A binder for this site on the transcriptional regulator ClgR faces a mixed chemical problem: the largely helical surface sets arginines and acidic side chains among exposed leucines, so charged and greasy groups must be accommodated side by side. The binder here is a nanobody, numbered sequentially along its chain. All structures and binding verdicts below come from computation, not experiment.

Target sequence: MVLVRQEIGDVLRDFRLQKGRTLRQVASKASVALGYLSEVERGQKEASSEILASVAEALDTPISVIMHEVGDRIAVLEGLSTPSVPDSLPDDLVAEFDADMMVR

Starting nanobody: QVQLQESGGGLVQAGSSLRLACAATGSINSKGEVGWYRQAPGKQRGMVAIILSGGRKFYADSVKGRFTISRDNAKNTVYLQMNSLKPEDTATYYCHADGGTSEGEPEDDIDYWGQGTQVTVSS

Every substitution is made in the nanobody, on the best design so far, called the template.

Q: What do Glu33Ile in CDR1 and Glu103Tyr in CDR3 do to the starting design?

A: The design is predicted to bind much more weakly and has no reliable placement. In the template, Glu33 forms salt bridges with target Arg13 and Arg16, and Glu103 with target Lys45. Neutral replacements cannot keep these, a plausible cause, though the blame cannot be divided.

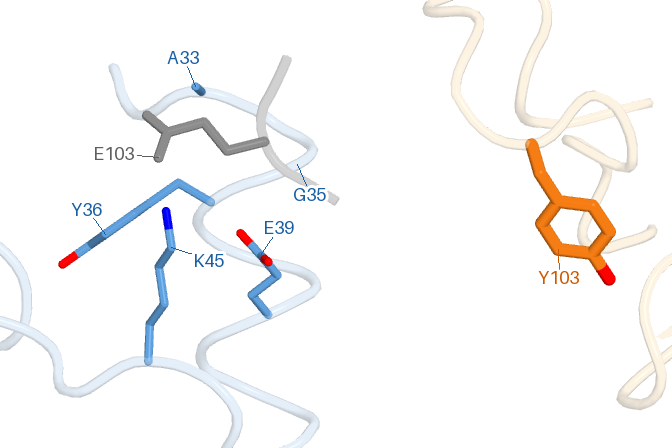
Glu103Tyr is overlaid on the earlier pose near target Tyr36, Glu39 and Lys45, with the old side chain gray, the new one orange and target residues blue. In every panel, a dashed line is a polar contact in that particular model; only those that persist from model to model count as bonds in the text.

Q: How do Gly100Asn and Glu107Lys, both in CDR3, fare?

A: They underperform in silico, so the template stays. Asn100 adds a hydrogen bond to target Ser38, but Lys107 loses the glutamate's hydrogen bonds with target Arg24 and the Leu34 backbone. Other CDR3 contacts also fall away. A positive charge near Arg24 may be unwelcome.

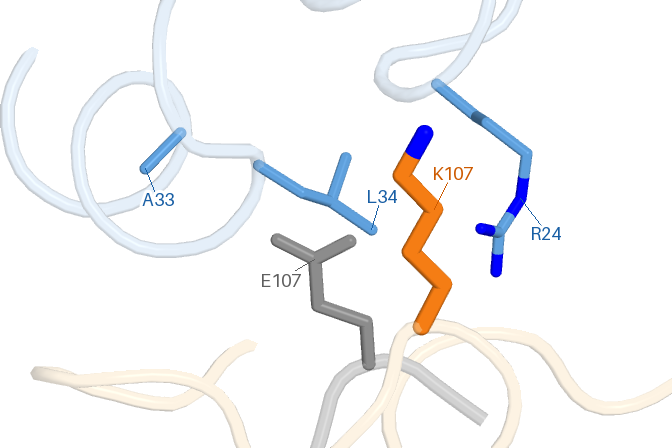
Glu107Lys is shown with target Arg24, Ala33 and Leu34.

Q: What happens with Glu33Phe alone?

A: This design is predicted to bind more weakly and is set aside. A backbone hydrogen bond to target Arg13 replaces the salt bridges, and the binder shifts, pulling framework Tyr37 and Met47 off target Thr22 and Gly20. Together with the isoleucine result, this suggests that position 33 needs its charge.

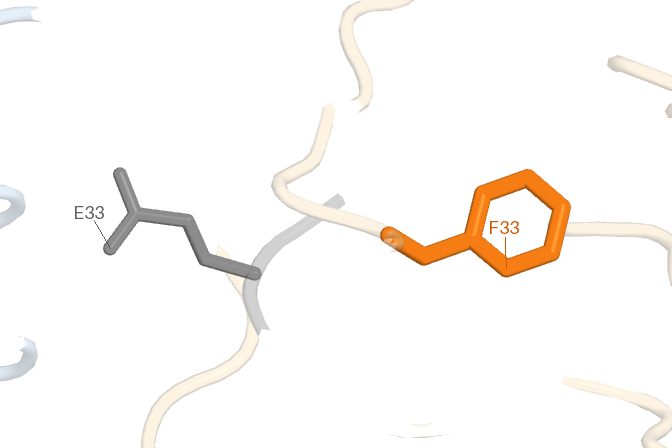
Glu33Phe is shown with the old binder overlaid on the new pose and no target residue near enough to draw.

Q: What follows from Asp108Tyr and Asp111Ala in CDR3?

A: The pair underperforms badly in silico, and its position on the target is uncertain. Asp108 only grazes target Arg24 in the template, whereas Asp111 forms a salt bridge with it. Stripping acid from around that arginine is the likely cost.

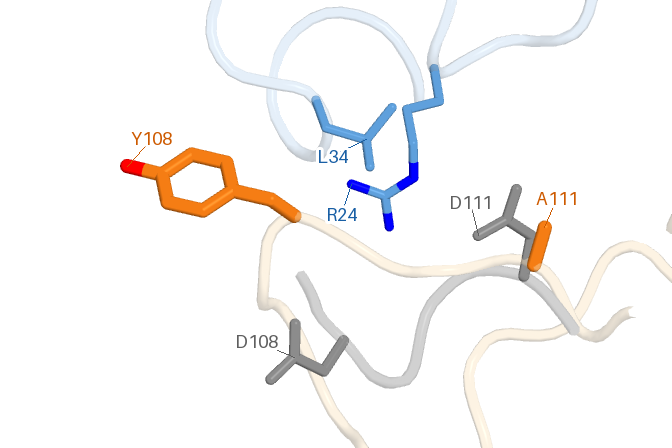
Asp108Tyr and Asp111Ala are overlaid on the earlier pose beside target Arg24 and Leu34.

Q: What about Arg56Ile with Phe58Met in CDR2?

A: Binding is predicted to be far weaker, with no dependable docking, and the starting design remains the template. Arg56 normally pairs with target Asp14, while Phe58 lies against target Leu17 and Gln18. The charge and the flat ring vanish together, and either could matter.

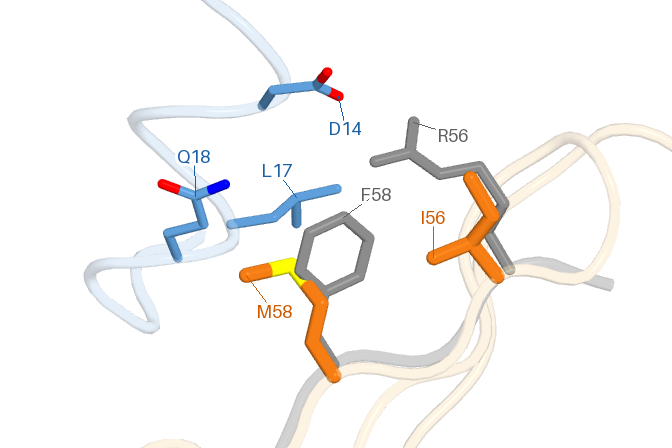
Arg56Ile and Phe58Met are overlaid on the earlier pose beside target Asp14, Leu17 and Gln18.

Q: How does CDR3 respond to Ser102Tyr and Glu103Val?

A: The design underperforms in silico and is dropped. Tyr102 finds no lasting partner, where serine had only fleeting ones. Val103 escapes the like charge of target Glu39 but gives up the Lys45 salt bridge and the contact with Tyr36, apparently a poor trade.

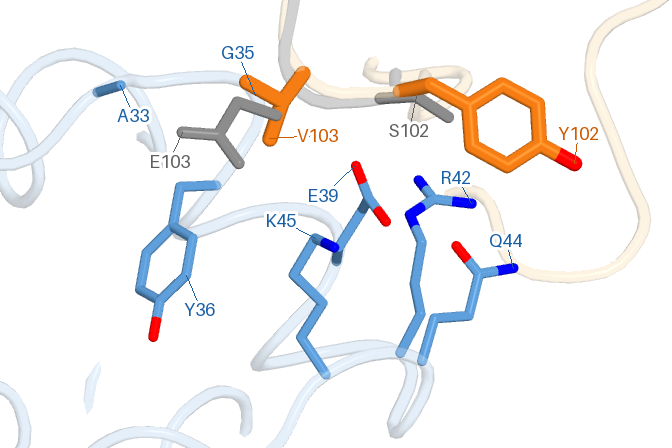
Ser102Tyr and Glu103Val are shown with target Tyr36, Glu39, Arg42 and Lys45.

Q: What is the effect of Asp98Leu in CDR3?

A: It is predicted to bind more tightly and becomes the template. Aspartate hardly reaches target Leu23, but leucine settles against it, probably a better match for that nonpolar side chain. The gain comes even though the binder shifts and loses some contacts, including the salt bridge from its Glu33 to target Arg13.

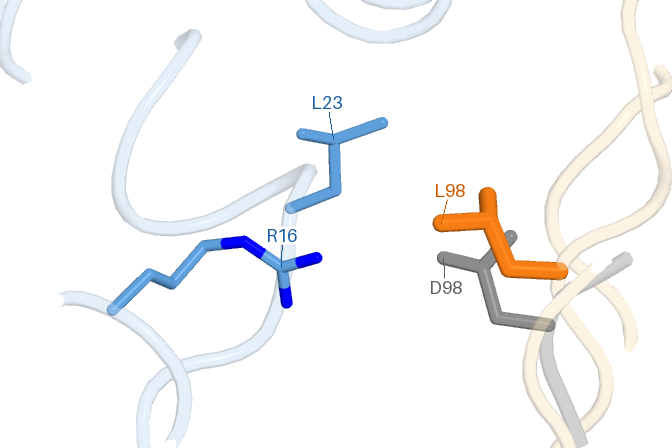
Asp98Leu is shown with target Arg16 and Leu23.

Q: Where do Gly32Arg in CDR1 and Leu52Phe in CDR2 lead?

A: They underperform heavily in silico, leaving no trustworthy binding arrangement. Gly32 lies near target Arg42, which could repel another arginine. Leu52 already meets target Arg13 and Leu17, so a ring might crowd them. Neither idea is tested separately.

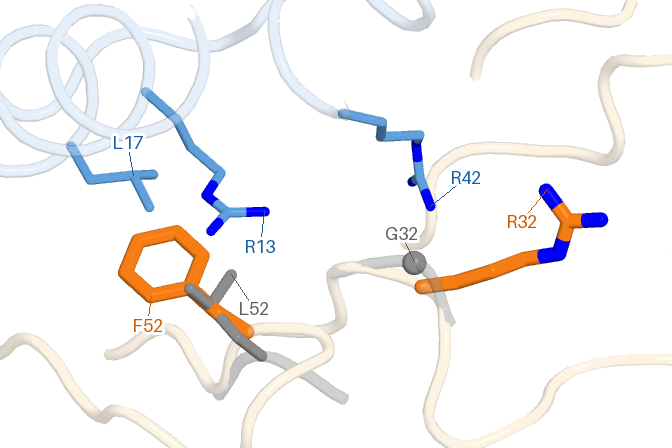
Gly32Arg and Leu52Phe are overlaid on the earlier pose beside target Arg13, Leu17 and Arg42.

Q: And Gly32Tyr combined with Phe58Ala?

A: This design is predicted to bind much more weakly, and where it sits is unclear. Alanine removes the ring that covers target Asp14, Leu17 and Gln18, while tyrosine adds bulk near target Arg42. Lost surface, crowding or both may be responsible.

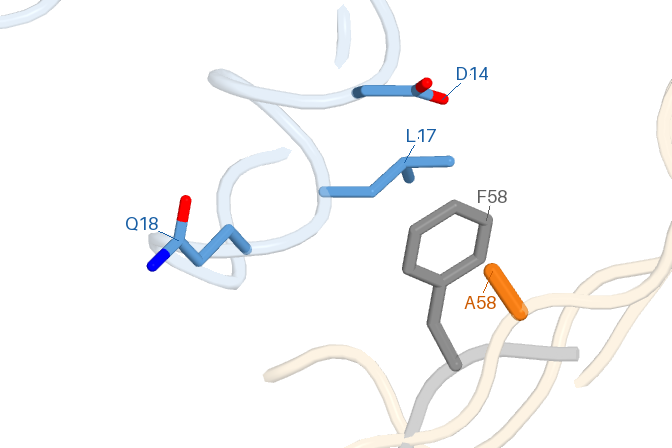
Phe58Ala is shown with target Asp14, Leu17 and Gln18.

Q: What comes of Gly99Lys and Ile110Leu in CDR3?

A: Predicted binding is about level, and the template is kept. Position 99 loses its backbone hydrogen bond to target Arg42, but as the binder shifts, its Thr101 picks one up, perhaps compensating. Leu110 rests on target Leu34 just as isoleucine does.

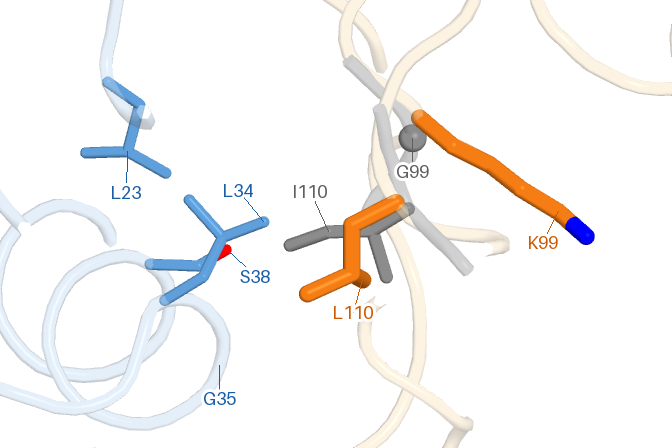
Gly99Lys and Ile110Leu are shown with target Leu23, Leu34, Gly35 and Ser38.

Q: What does Asp111Trp do by itself?

A: It underperforms sharply in silico and yields no credible placement. Tryptophan cannot reproduce the salt bridge to target Arg24. Since the design with small alanine here also fares poorly, lost charge is a more economical explanation than bulk.

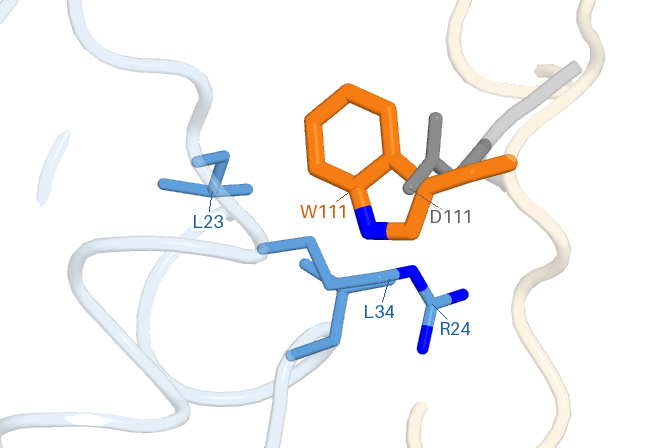
Asp111Trp is overlaid on the earlier pose beside target Leu23, Arg24 and Leu34.

Q: How do Gly32Asp and Phe58Tyr work out?

A: The pair outperforms the template in silico and replaces it. Asp32 turns a glancing contact with target Arg42 into a salt bridge. Tyr58 keeps the ring against target Asp14, Leu17 and Gln18 and adds a hydrogen bond to Asp14. Both look helpful, but their shares are unknown.

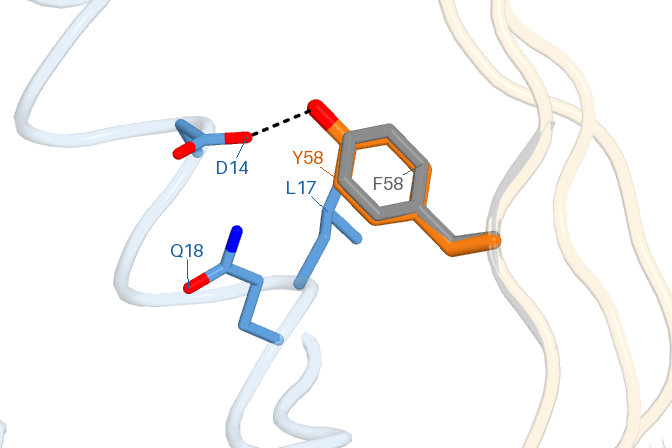
Phe58Tyr is shown with target Asp14, Leu17 and Gln18, the old binder overlaid on the new pose.

Q: What if Tyr58Leu is paired with Leu98Met?

A: Much weaker binding is predicted, and the design cannot be reliably positioned. Leucine lacks both the ring and the hydroxyl that engage target Asp14, while flexible methionine replaces the branched side chain on target Leu23. Keeping both positions hydrophobic seems insufficient.

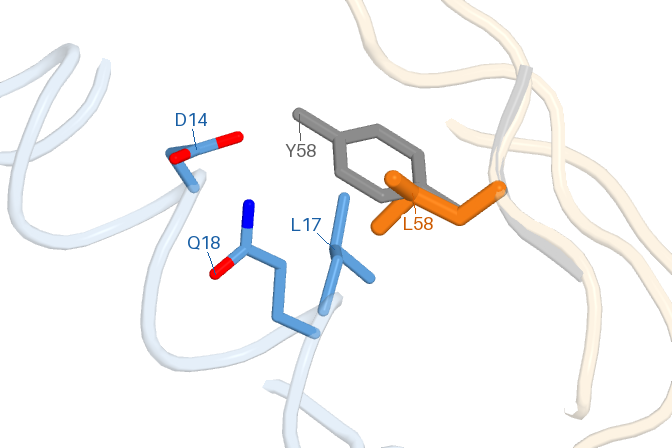
Tyr58Leu is overlaid on the earlier pose beside target Asp14, Leu17 and Gln18.

Q: What do Thr101Pro and Glu107Asp bring to CDR3?

A: The design is predicted to bind more tightly, and both substitutions carry forward. Pro101 nestles against target Gly35 and Glu39, where threonine only brushes Arg42. Asp107 restores hydrogen bonds with target Arg24 and the Leu34 backbone, which glutamate no longer makes in this template. A stiffer loop and a shorter acid may each contribute.

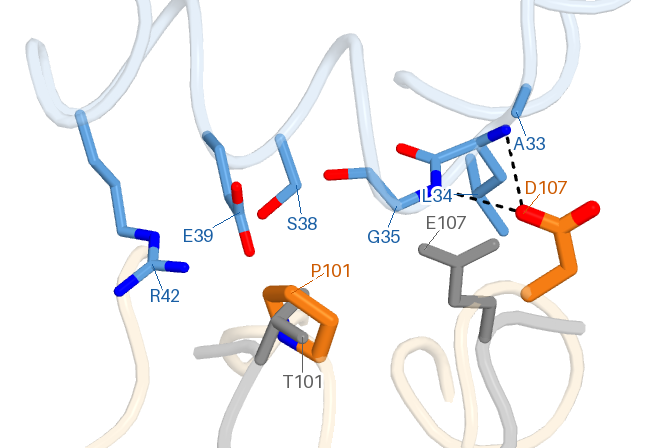
Thr101Pro and Glu107Asp are shown with target Leu34, Gly35, Glu39 and Arg42.

Q: What is the result of Leu52Thr and Tyr59Leu in CDR2?

A: This design outperforms in silico and becomes the template. The direct contacts do not explain why: Thr52 gives up leucine's contact with target Arg13, and position 59 has no stable partner before or after. Elsewhere, binder Asp32 gains a salt bridge to Arg13 and binder Glu33 meets target Leu17, so the smaller threonine may be making room.

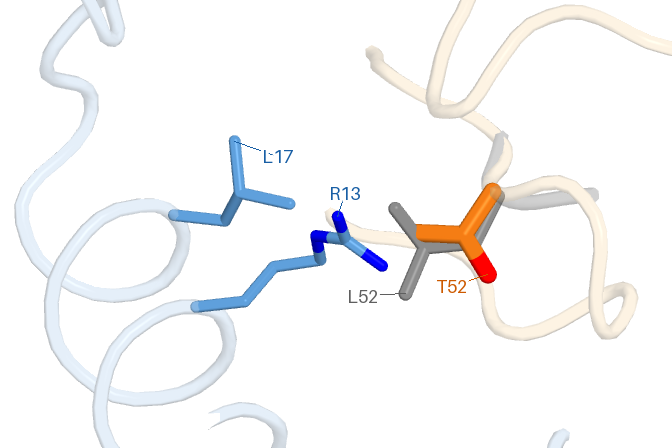
Leu52Thr is shown with target Arg13 and Leu17, the old binder overlaid on the new pose.

Q: How do Tyr58Met and Gly100Trp compare with that template?

A: They are predicted to bind far more weakly and are not kept. Met58 holds only target Leu17, losing Asp14 and Gln18. Trp100 leans on target Arg42, but the binder moves and its Asp32 loses the salt bridge there. The large ring may displace a more useful partner.

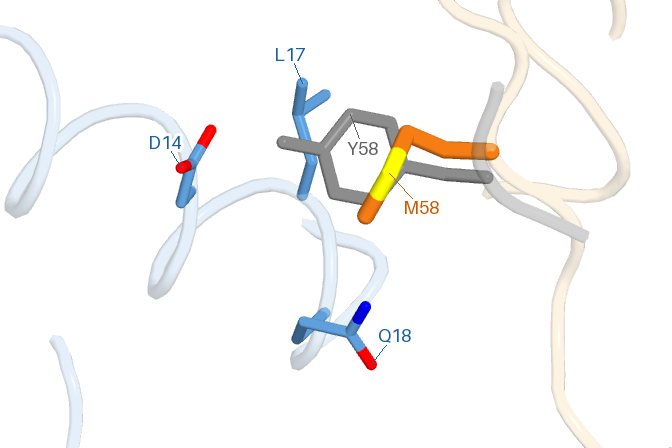
Tyr58Met is shown with target Asp14, Leu17 and Gln18.

Q: What happens with Arg56Phe and Asp108Thr?

A: The design underperforms by a wide margin in silico. Phe56 avoids the like charge of target Arg73 and touches Glu96, but forfeits the Asp14 salt bridge. Thr108 loses a backbone hydrogen bond to target Arg24. Either lost polar link could account for the drop.

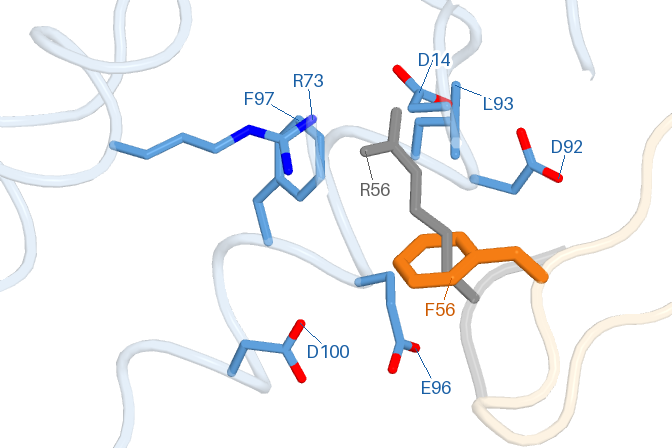
Arg56Phe is shown with target Asp14, Arg73, Glu96 and Phe97.

Q: What does Leu98Phe do?

A: It is predicted to bind much more weakly, so leucine stays. The ring touches target Leu34 as well as Leu23, but the binder shifts, and its Pro101 leaves target Glu39 while its Asp108 loses the hydrogen bond to target Arg24. Phenylalanine appears too bulky for this spot.

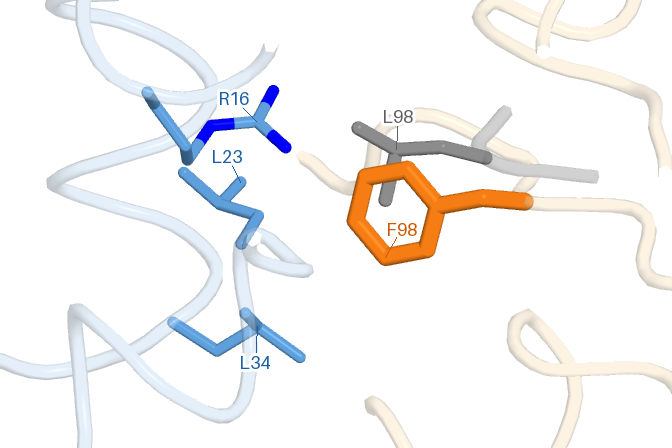
Leu98Phe is shown with target Arg16, Leu23 and Leu34.

The best design overall carries Gly32Asp, Leu52Thr, Phe58Tyr, Tyr59Leu, Asp98Leu, Thr101Pro and Glu107Asp. It is predicted to bind far more tightly than the start, with a confidently modelled interface.

Final nanobody: QVQLQESGGGLVQAGSSLRLACAATGSINSKDEVGWYRQAPGKQRGMVAIITSGGRKYLADSVKGRFTISRDNAKNTVYLQMNSLKPEDTATYYCHALGGPSEGEPDDDIDYWGQGTQVTVSS

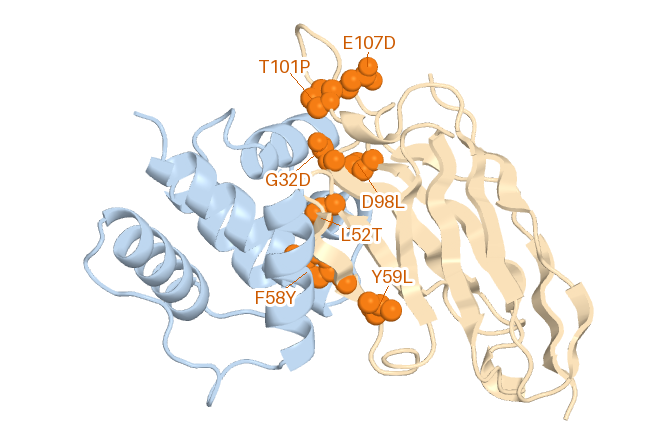
The final complex shows the target in pale blue, the binder in pale orange and the side chains that differ from the start as orange spheres.

The predictions favor acids facing this target's arginines: binder Asp32 for Arg13 and Arg42, Glu33 for Arg16, and Asp111 for Arg24, with binder Arg56 answering target Asp14. They also favor nonpolar contacts of the right shape: leucine at binder position 98 for target Leu23, an aromatic ring at 58 over Leu17, and isoleucine or leucine at 110 for Leu34. Tyrosine at 58, threonine at 52, proline at 101 and aspartate at 107 belong to improved designs, though each is tested only in a pair. The predictions discourage trading salt bridges for hydrophobic groups, placing positive charges beside the target's arginines, removing the ring at 58 and adding one at 98.